# Substitutions in an antibody Fv directed at a DUF1127 protein

The target is a DUF1127 domain-containing protein from Rhodobacterales.

Target sequence: MAYYTQSHVASSSLIERALATTAQFLDKAAQRYAKHRVYRETYNELAALGDRDLNDLGLSRAMIRGLALEAAEKFAET

Starting Fv, numbered sequentially along each chain: VH: QVQLQQSDAELVKPGASVKISCKASGYTITHFQMHWVKQKPEQGLEWIGYIALYNGKAKYNEKFKGKATLTADKSSSTAYMQLNSLTSEDSAVYFCKMRAMAYWGQGTTLTVSS VL: DIVMTQSQKFMSTSLGNRVSVTCKASQNVKNYLAWFQQKPGQSPKTLIYSASNRASGVPDRFTGSGSGTDFTLTINNVQSEDLAEYFCQQTNSSPYTFGGGTKLEIK

Predicted structure:
């Protein structure tokens, strides 16, 4: 009686904690991937602008990386 | 993923005006150009112009100056195109797009009935 | 205005083949050239920007090449879902003009 009861309770609780830990890890990995995706997409959009378009908008190519990082950080805050 | 969602199809009378919207979802697009493109049935594509959400600056194809007015609401990540003094030549599908992103808006069909 | 010419309006090919769509600009557009795909009944999709950069999510069997005035979109290992019309656009000088399109048929 005690062996089965203790074994079943401990086994179920350990499985639940393992699943929760795995889910938390996967969620954090997905968040990091999504943040990287925002960075890449923002960078690609700005990098595709011609020199004339950049100048008209008051931007330089040196600013592009910083703006993409900013967009990714703002995304991650939500 | 960023997605571009356009407003529904419009059926309007000649001489009227319409305002087509393009909402970006997935992240804030404060530093992007939103481009607008016209496609008439069985015809090619024409670039109308763009608007940059971060400073509200627009650039137009000369052909569409006076016809189209581009605006944006930065807080809602939405770009707008108003078409004025509509004629049958304005009947077309209108798309919004970003410069490098693969997916365009789904298109907004405008029908100007005579 | 810069005229973008796609000299082949129609092309036919077979599955697995390699096909090249050409686009010629009337003036030097540097590398400011994009390629789009439009399948029947759908909105266009950007394949290539800046002449050779693949948009995110586009299969690597699509490649862009060229600079200046002569540009090529190459589709390797053509698949049935590649049945579409392909357009080029220059974004060097306003107005940002499109080519007339090339319809690809799969036999």
């Amino acid at each position: 009686m005690a062996y089965y009861t203790q074994s079943h309770v401990a086994s179920s609780s350990l499985i639940e904690r393992a699943l929760a830990t795995t889910a938390q890890f996967l969620d954090k990995a997905a968040q990091r991937y999504a943040k990287h995706r925002v960075y890449r997409e923002t960078y690609n959009e700005l990098a595709a602008l011609g020199d004339r378009d950049l100048n008209d908008l008051g931007l330089s190519r040196a600013m592009i990386r910083g703006l993409a990082l900013e967009a990714a950080e703002k995304f991650a805050e939500t | 993923q960023v997605q571009l969602q356009q407003s529904d199809a419009e059926l309007v009378k000649p001489g009227a005006s319409v305002k087509i919207s393009c909402k970006a979802s997935g992240y804030t697009i404060t530093h992007f150009q939103m481009h607008w493109v016209k496609q008439k049935p069985e015809q090619g594509l024409e670039w109308i112009g763009y608007i940059a959400l971060y400073n509200g600056k627009a650039k137009y194809n000369e052909k569409f100056k006076g016809k189209a007015t581009l605006t944006a609401d930065k807080s809602s990540s939405t770009a707008y195109m108003q078409l004025n003094s509509l004629t049958s030549e304005d009947s077309a599908v209108y798309f919004c797009k970003m410069r490098a992103m693969a997916y365009w808006g789904q298109g907004t069909t405008l029908t100007v009935s005579s | 205005d810069i005229v973008m010419t796609q000299s082949q309006k129609f092309m036919s090919t077979s599955l697995g083949n390699r096909v090249s769509v050409t686009c010629k600009a009337s003036q030097n557009v540097k590398n400011y050239l994009a390629w789009f795909q439009q399948k029947p009944g759908q909105s266009p999709k950007t394949l290539i920007y800046s002449a050779s950069n693949r948009a995110s999510g586009v299969p690597d069997r699509f490649t862009g090449s060229g600079s200046g005035t002569d540009f090529t979109l190459t589709i390797n290992n053509v698949q049935s879902e590649d049945l579409a019309e392909y357009f080029c656009q220059q974004t060097n000088s306003s107005p940002y003009t499109f080519g007339g399109g090339t319809k690809l048929e799969i036999k």

All structures and effects on binding are computed predictions, not measurements.

1. Heavy-chain Y27A + light-chain S50L is predicted to reduce affinity relative to the starting design, which remains the baseline. The pair removes an aromatic ring from CDR-H1 and adds a hydrophobic side chain to CDR-L2. Neither design is placed reliably on the target, so contacts cannot explain the loss.

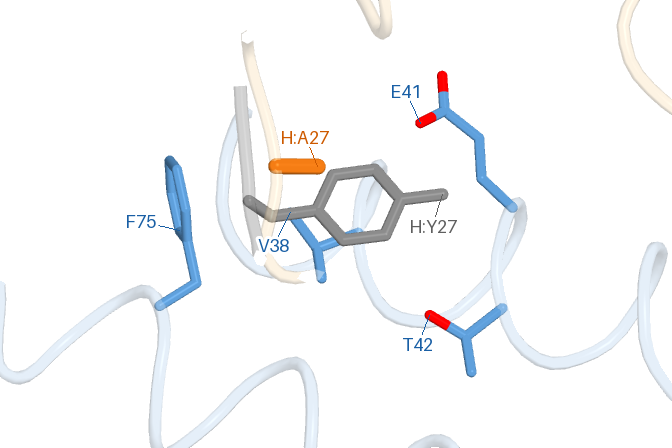
Heavy-chain Y27A, with the old side chain in gray, the new one in orange, and target V38, E41, T42 and F75 in blue. Each close-up shows one of several predicted models, with close polar atoms joined by dashes; the text counts only contacts that most of the models share.

2. After heavy-chain R99K + light-chain S56A, modelled binding moves downward. Lysine keeps the positive charge in CDR-H3, and alanine removes a hydroxyl from CDR-L2. The pose is still uncertain, and the two effects cannot be separated.

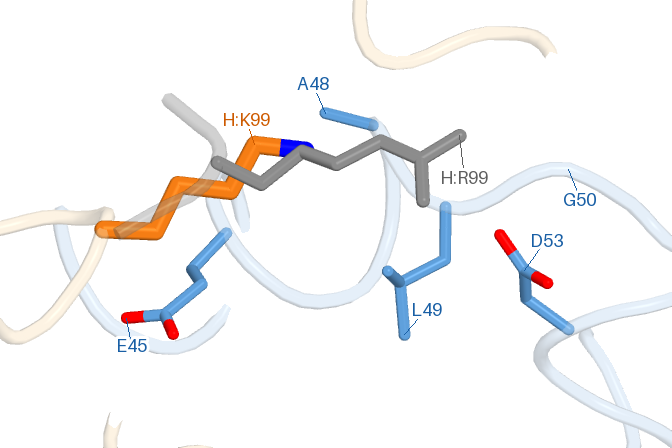
Heavy-chain R99K with target E45, A48, L49, G50 and D53.

3. Of the baseline and the heavy-chain K59Y variant, the better predicted binder is the baseline. A flexible cation in CDR-H2 becomes a neutral aromatic residue. The charge may matter, but neither structure is dependable enough to identify a partner.

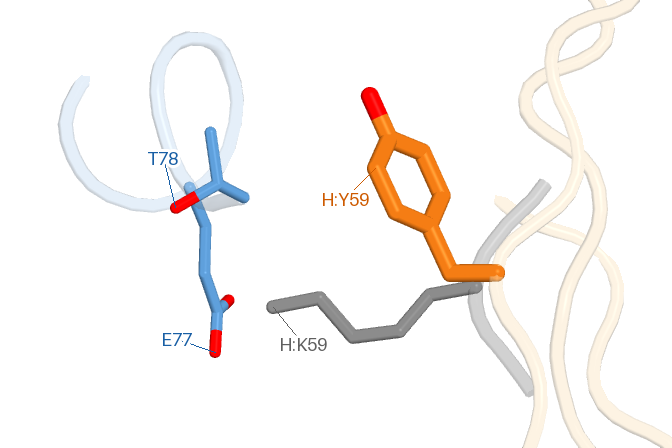
Heavy-chain K59Y with target E77 and T78, the earlier binder overlaid on the variant's pose.

4. Light-chain S50I is predicted to be affinity-reducing. No contacts can be assigned with confidence. Isoleucine alone fares as leucine does within variant 1, suggesting that this CDR-L2 position does not welcome aliphatic bulk.

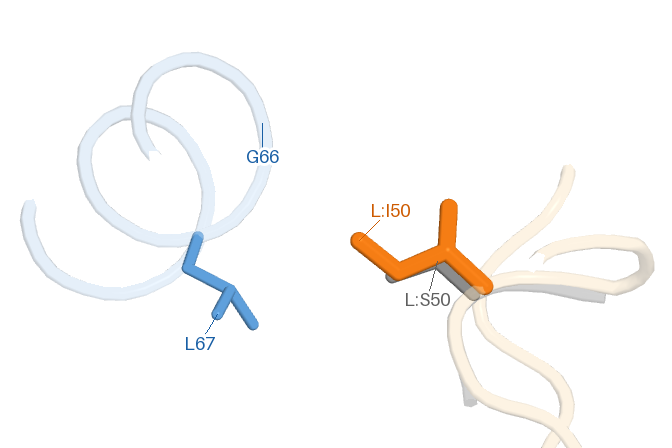
Light-chain S50I with target G66 and L67, the earlier binder overlaid on the variant's pose.

5. With heavy-chain Q33W, computed binding falls below the baseline. A polar amide in CDR-H1 gives way to a large, rigid indole. Crowding is possible, although the binding mode is too uncertain to show it.

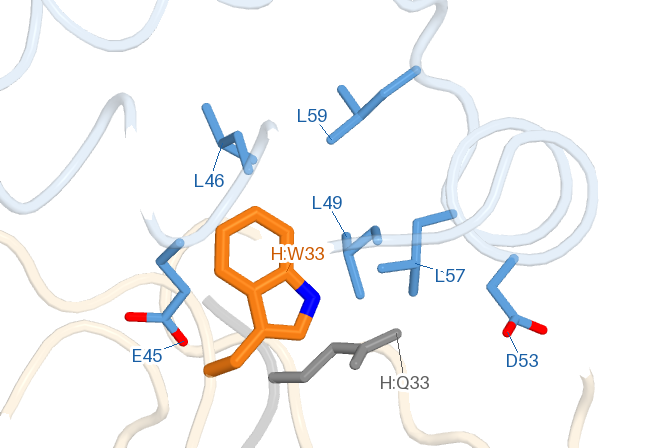
Heavy-chain Q33W with target E45, L46, L49, D53, L57 and L59.

6. Between heavy-chain Y27N + heavy-chain Y50F and the baseline, the prediction favors the baseline. CDR-H1 loses a ring and CDR-H2 a hydroxyl. Without a trustworthy pose for either design, the cause stays open.

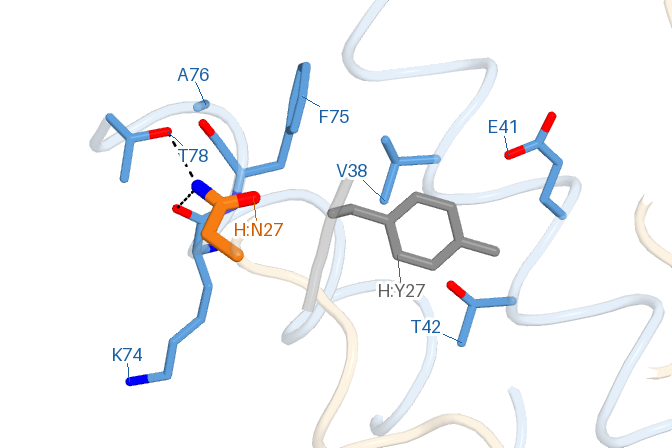
Heavy-chain Y27N with target residues including V38, E41, T42 and F75.

7. Heavy-chain H31Y + light-chain K30D is predicted to enhance affinity, and both substitutions enter the baseline. A defined pose now emerges. In CDR-H1, heavy-chain Y31 lies against target T42, L46, L67, E70 and A71 and hydrogen-bonds to E70, while light-chain D30 in CDR-L1 makes no persistent contact. The larger ring plausibly suits this partly hydrophobic helical surface, but the gain belongs to the pair, since neither change is tested alone.

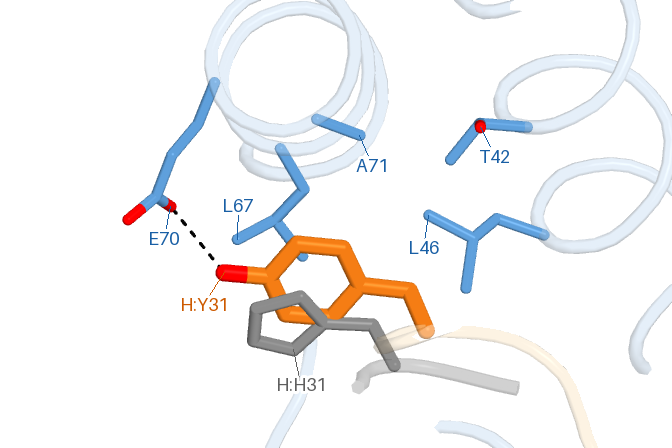
Heavy-chain H31Y with target T42, L46, L67, E70 and A71.

8. After heavy-chain Y54G, modelled binding moves neither up nor down appreciably, and the baseline is kept. The CDR-H2 tyrosine only grazes target L57 and L59, and glycine has no stable contact. Heavy-chain Y31 gains target L59 but loses T42 and its hydrogen bond to E70, and heavy-chain Y27 leaves target F75. The ring at heavy-chain position 54 appears to contribute little.

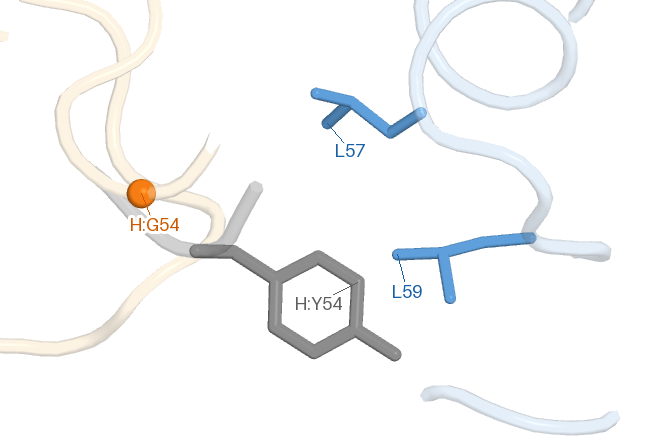
Heavy-chain Y54G with target L57 and L59.

9. Of the baseline and the light-chain N92L variant, the better predicted binder is the variant, which becomes the baseline. The CDR-L3 asparagine forms a hydrogen bond through its backbone to target R52, whereas leucine has no consistent target partner. Heavy-chain M98 also loses contact with target E45. These losses do not explain the improvement.

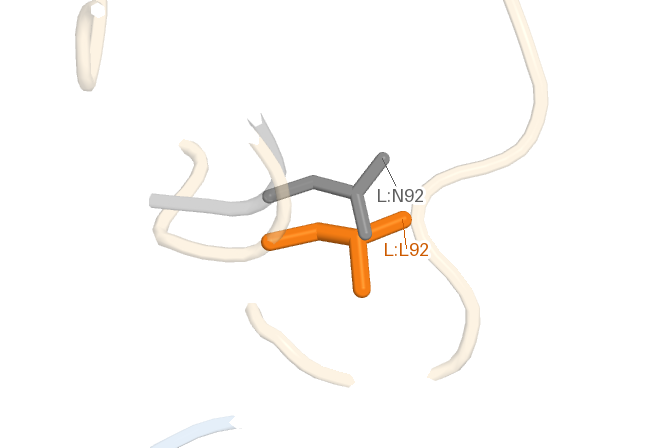
Light-chain N92L, with no target residue near enough to be drawn.

10. Heavy-chain F32Q + light-chain Y32R is predicted to reduce affinity sharply and is not retained. Heavy-chain F32 in CDR-H1 rests against target E41, T42 and E45, while glutamine only brushes E45. Light-chain Y32 in CDR-L1 contacts target G50; arginine instead meets target A48 and hydrogen-bonds to its backbone, but sits near the like-charged target R61.

The pose shifts. Heavy-chain Q33 leaves target L49, and heavy-chain K57 and R99 lose hydrogen bonds to the target backbone, although heavy-chain Y50 and R99 gain packing against target L57 and E45, respectively. Lost aromatic packing and charge repulsion may both contribute.

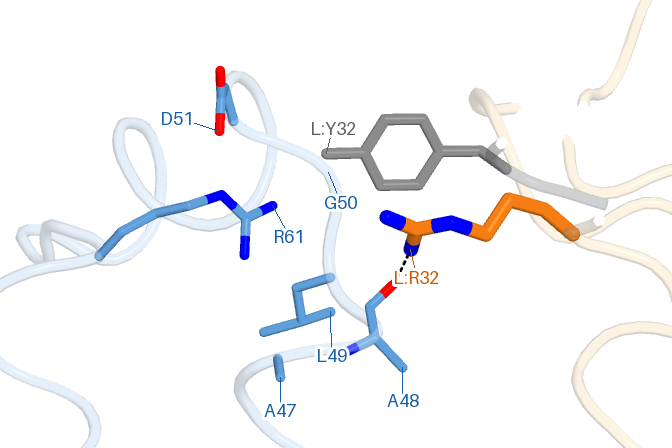
Light-chain Y32R with target A47, A48, L49, G50, D51 and R61.

11. With heavy-chain Y31H + heavy-chain Y50P, computed binding drops far below the baseline. Beforehand, heavy-chain Y31 covers target T42, L46, L67 and E70, and heavy-chain Y50 contacts and hydrogen-bonds to target D53. Afterwards, no reliable pose remains. Histidine offers less hydrophobic surface, and proline removes the phenol and may distort CDR-H2, so either could be responsible.

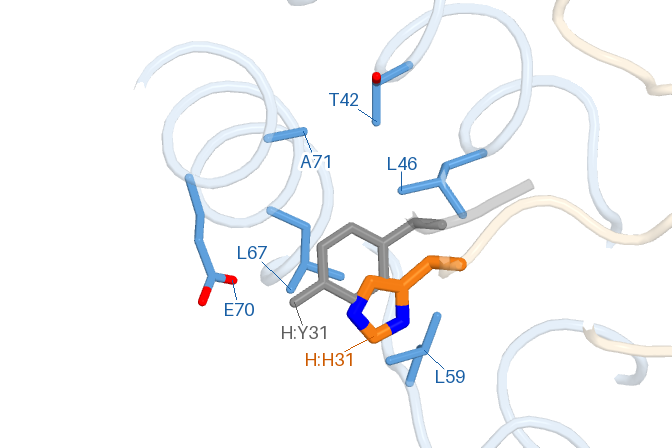
Heavy-chain Y31H with target T42, L46, L59, L67, E70 and A71, the variant overlaid on the earlier pose.

12. Between heavy-chain R99L and the baseline, the prediction favors the variant, and leucine is carried forward. The CDR-H3 arginine forms a salt bridge with target D53 and a hydrogen bond to the backbone of target A48. Leucine gives up both, but keeps the packing against target A48 and L49 and the main-chain hydrogen bond to target E45.

Heavy-chain I29, Y31 and M98 gain contacts with target E41, A71 and E45, respectively. Heavy-chain Y27 loses its hydrogen bond to target E41, and heavy-chain F32 leaves target E41 and T42. A compact aliphatic side chain may match the nonpolar patch without the cost of partly burying a charge, which lysine in variant 2 would still carry.

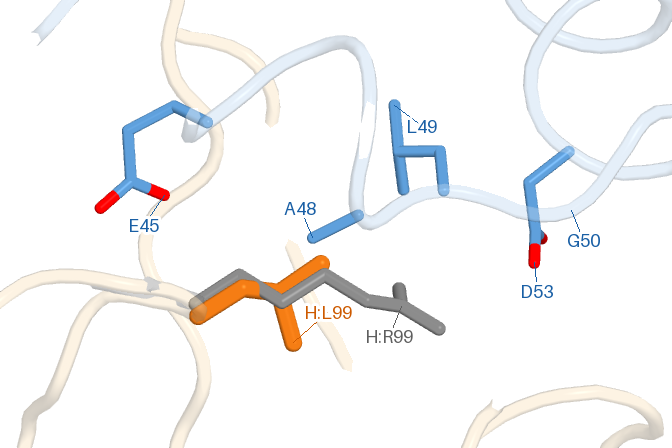
Heavy-chain R99L with target E45, A48, L49, G50 and D53.

13. Heavy-chain L99F is predicted to be strongly affinity-reducing, so leucine stays. Phenylalanine preserves the contacts with target E45, A48 and L49, but the pose shifts and heavy-chain A100 separates from target N44. The contacts alone hardly account for so large a loss. One inference is that the rigid ring is too bulky for CDR-H3 to seat as before.

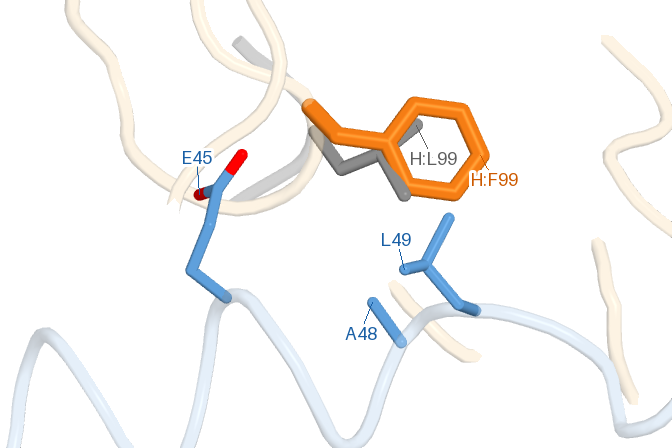
Heavy-chain L99F with target E45, A48 and L49.

14. After light-chain Y49F + light-chain L92T, modelled binding moves downward, and the baseline stands. Light-chain Y49, a framework residue, touches and hydrogen-bonds to target N44. Phenylalanine cannot make that bond and, in a different pose, lies against target M63, G66, L67 and E70. Light-chain L92 has only marginal contact with target D53, and threonine has none that lasts. The tyrosine hydroxyl may help orient the Fv, but its effect is not isolated.

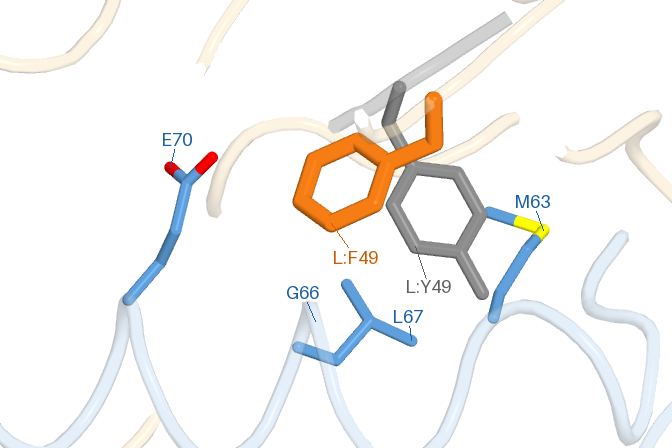
Light-chain Y49F with target M63, G66, L67 and E70, the earlier binder overlaid on the variant's pose.

15. Of the baseline and the heavy-chain Y50A variant, the baseline is expected to bind better. The CDR-H2 tyrosine hydrogen-bonds to target D53 and lies against D53 and L57, which alanine does not reach. Heavy-chain contacts around target E41 and T42 rearrange, with both gains and losses. The phenol probably supplies useful packing and a donor for the carboxylate, consistent with variants 6 and 11, which also replace it.

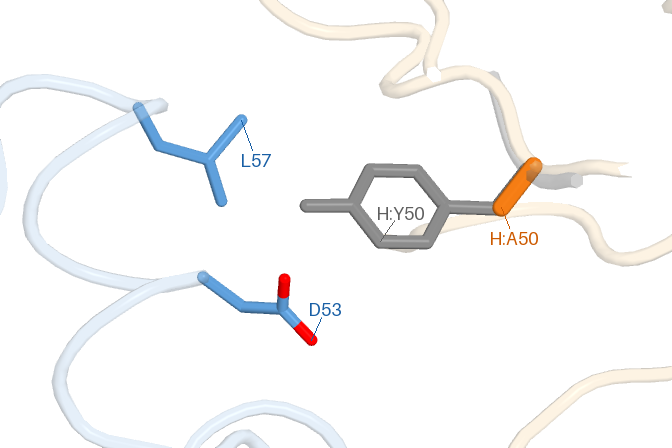
Heavy-chain Y50A with target D53 and L57.

16. Heavy-chain Y31F is predicted to be roughly affinity-neutral, and tyrosine is retained. Phenylalanine keeps the packing against target T42, L46, L67, E70 and A71 but loses the hydrogen bond to E70. Target E41 gains a hydrogen bond from heavy-chain Y27 and loses contact with heavy-chain I29. The ring therefore seems to matter more here than the hydroxyl.

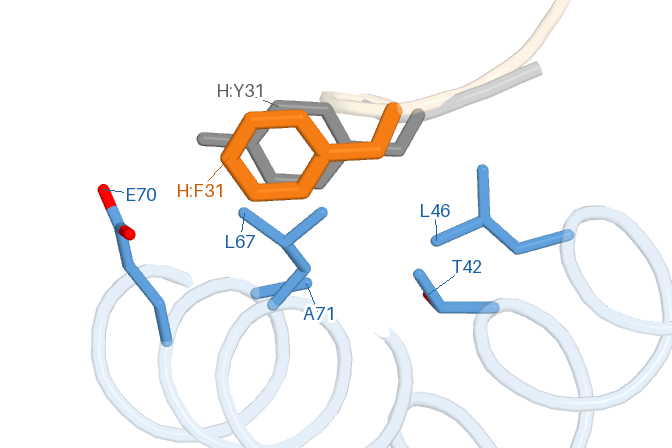
Heavy-chain Y31F with target T42, L46, L67, E70 and A71.

The best design is variant 12, carrying heavy-chain H31Y + R99L and light-chain K30D + N92L. It is predicted to bind far better than the starting design, with moderate confidence in the modelled interface.

Final sequence: VH: QVQLQQSDAELVKPGASVKISCKASGYTITYFQMHWVKQKPEQGLEWIGYIALYNGKAKYNEKFKGKATLTADKSSSTAYMQLNSLTSEDSAVYFCKMLAMAYWGQGTTLTVSS VL: DIVMTQSQKFMSTSLGNRVSVTCKASQNVDNYLAWFQQKPGQSPKTLIYSASNRASGVPDRFTGSGSGTDFTLTINNVQSEDLAEYFCQQTLSSPYTFGGGTKLEIK

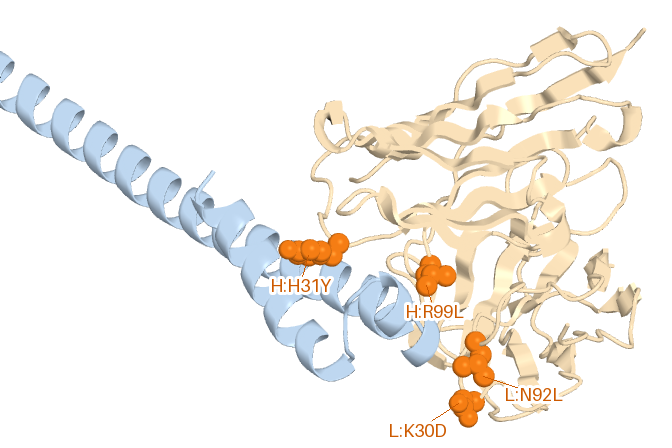
The final complex, with the target in pale blue, the binder in pale orange and side chains that differ from the start as orange spheres.

Against this target, the predictions favor well-fitted nonpolar side chains on the helical surface. Heavy-chain position 31 suits tyrosine or phenylalanine against target T42, L46, L67, E70 and A71. Heavy-chain position 99 suits leucine against target A48 and L49, even at the cost of a salt bridge, while the CDR-H3 backbone hydrogen-bonds to target E45. The acidic patch is best served by keeping heavy-chain Y50 and K59, the latter forming salt bridges with target D53 and D56 in the final model.

Heavy-chain Y27 and F32 and light-chain Y32 and Y49 also line the interface, although the evidence for keeping them comes from paired substitutions, as does that for light-chain D30. Light-chain L92 is favored for reasons the contacts do not reveal, and heavy-chain Y54 appears dispensable.

The predictions disfavor phenylalanine at heavy-chain position 99 and truncation of heavy-chain Y50, as well as tryptophan at heavy-chain position 33 and aliphatic bulk at light-chain position 50 in the starting design. More tentatively, they argue against placing a positive charge beside target R61.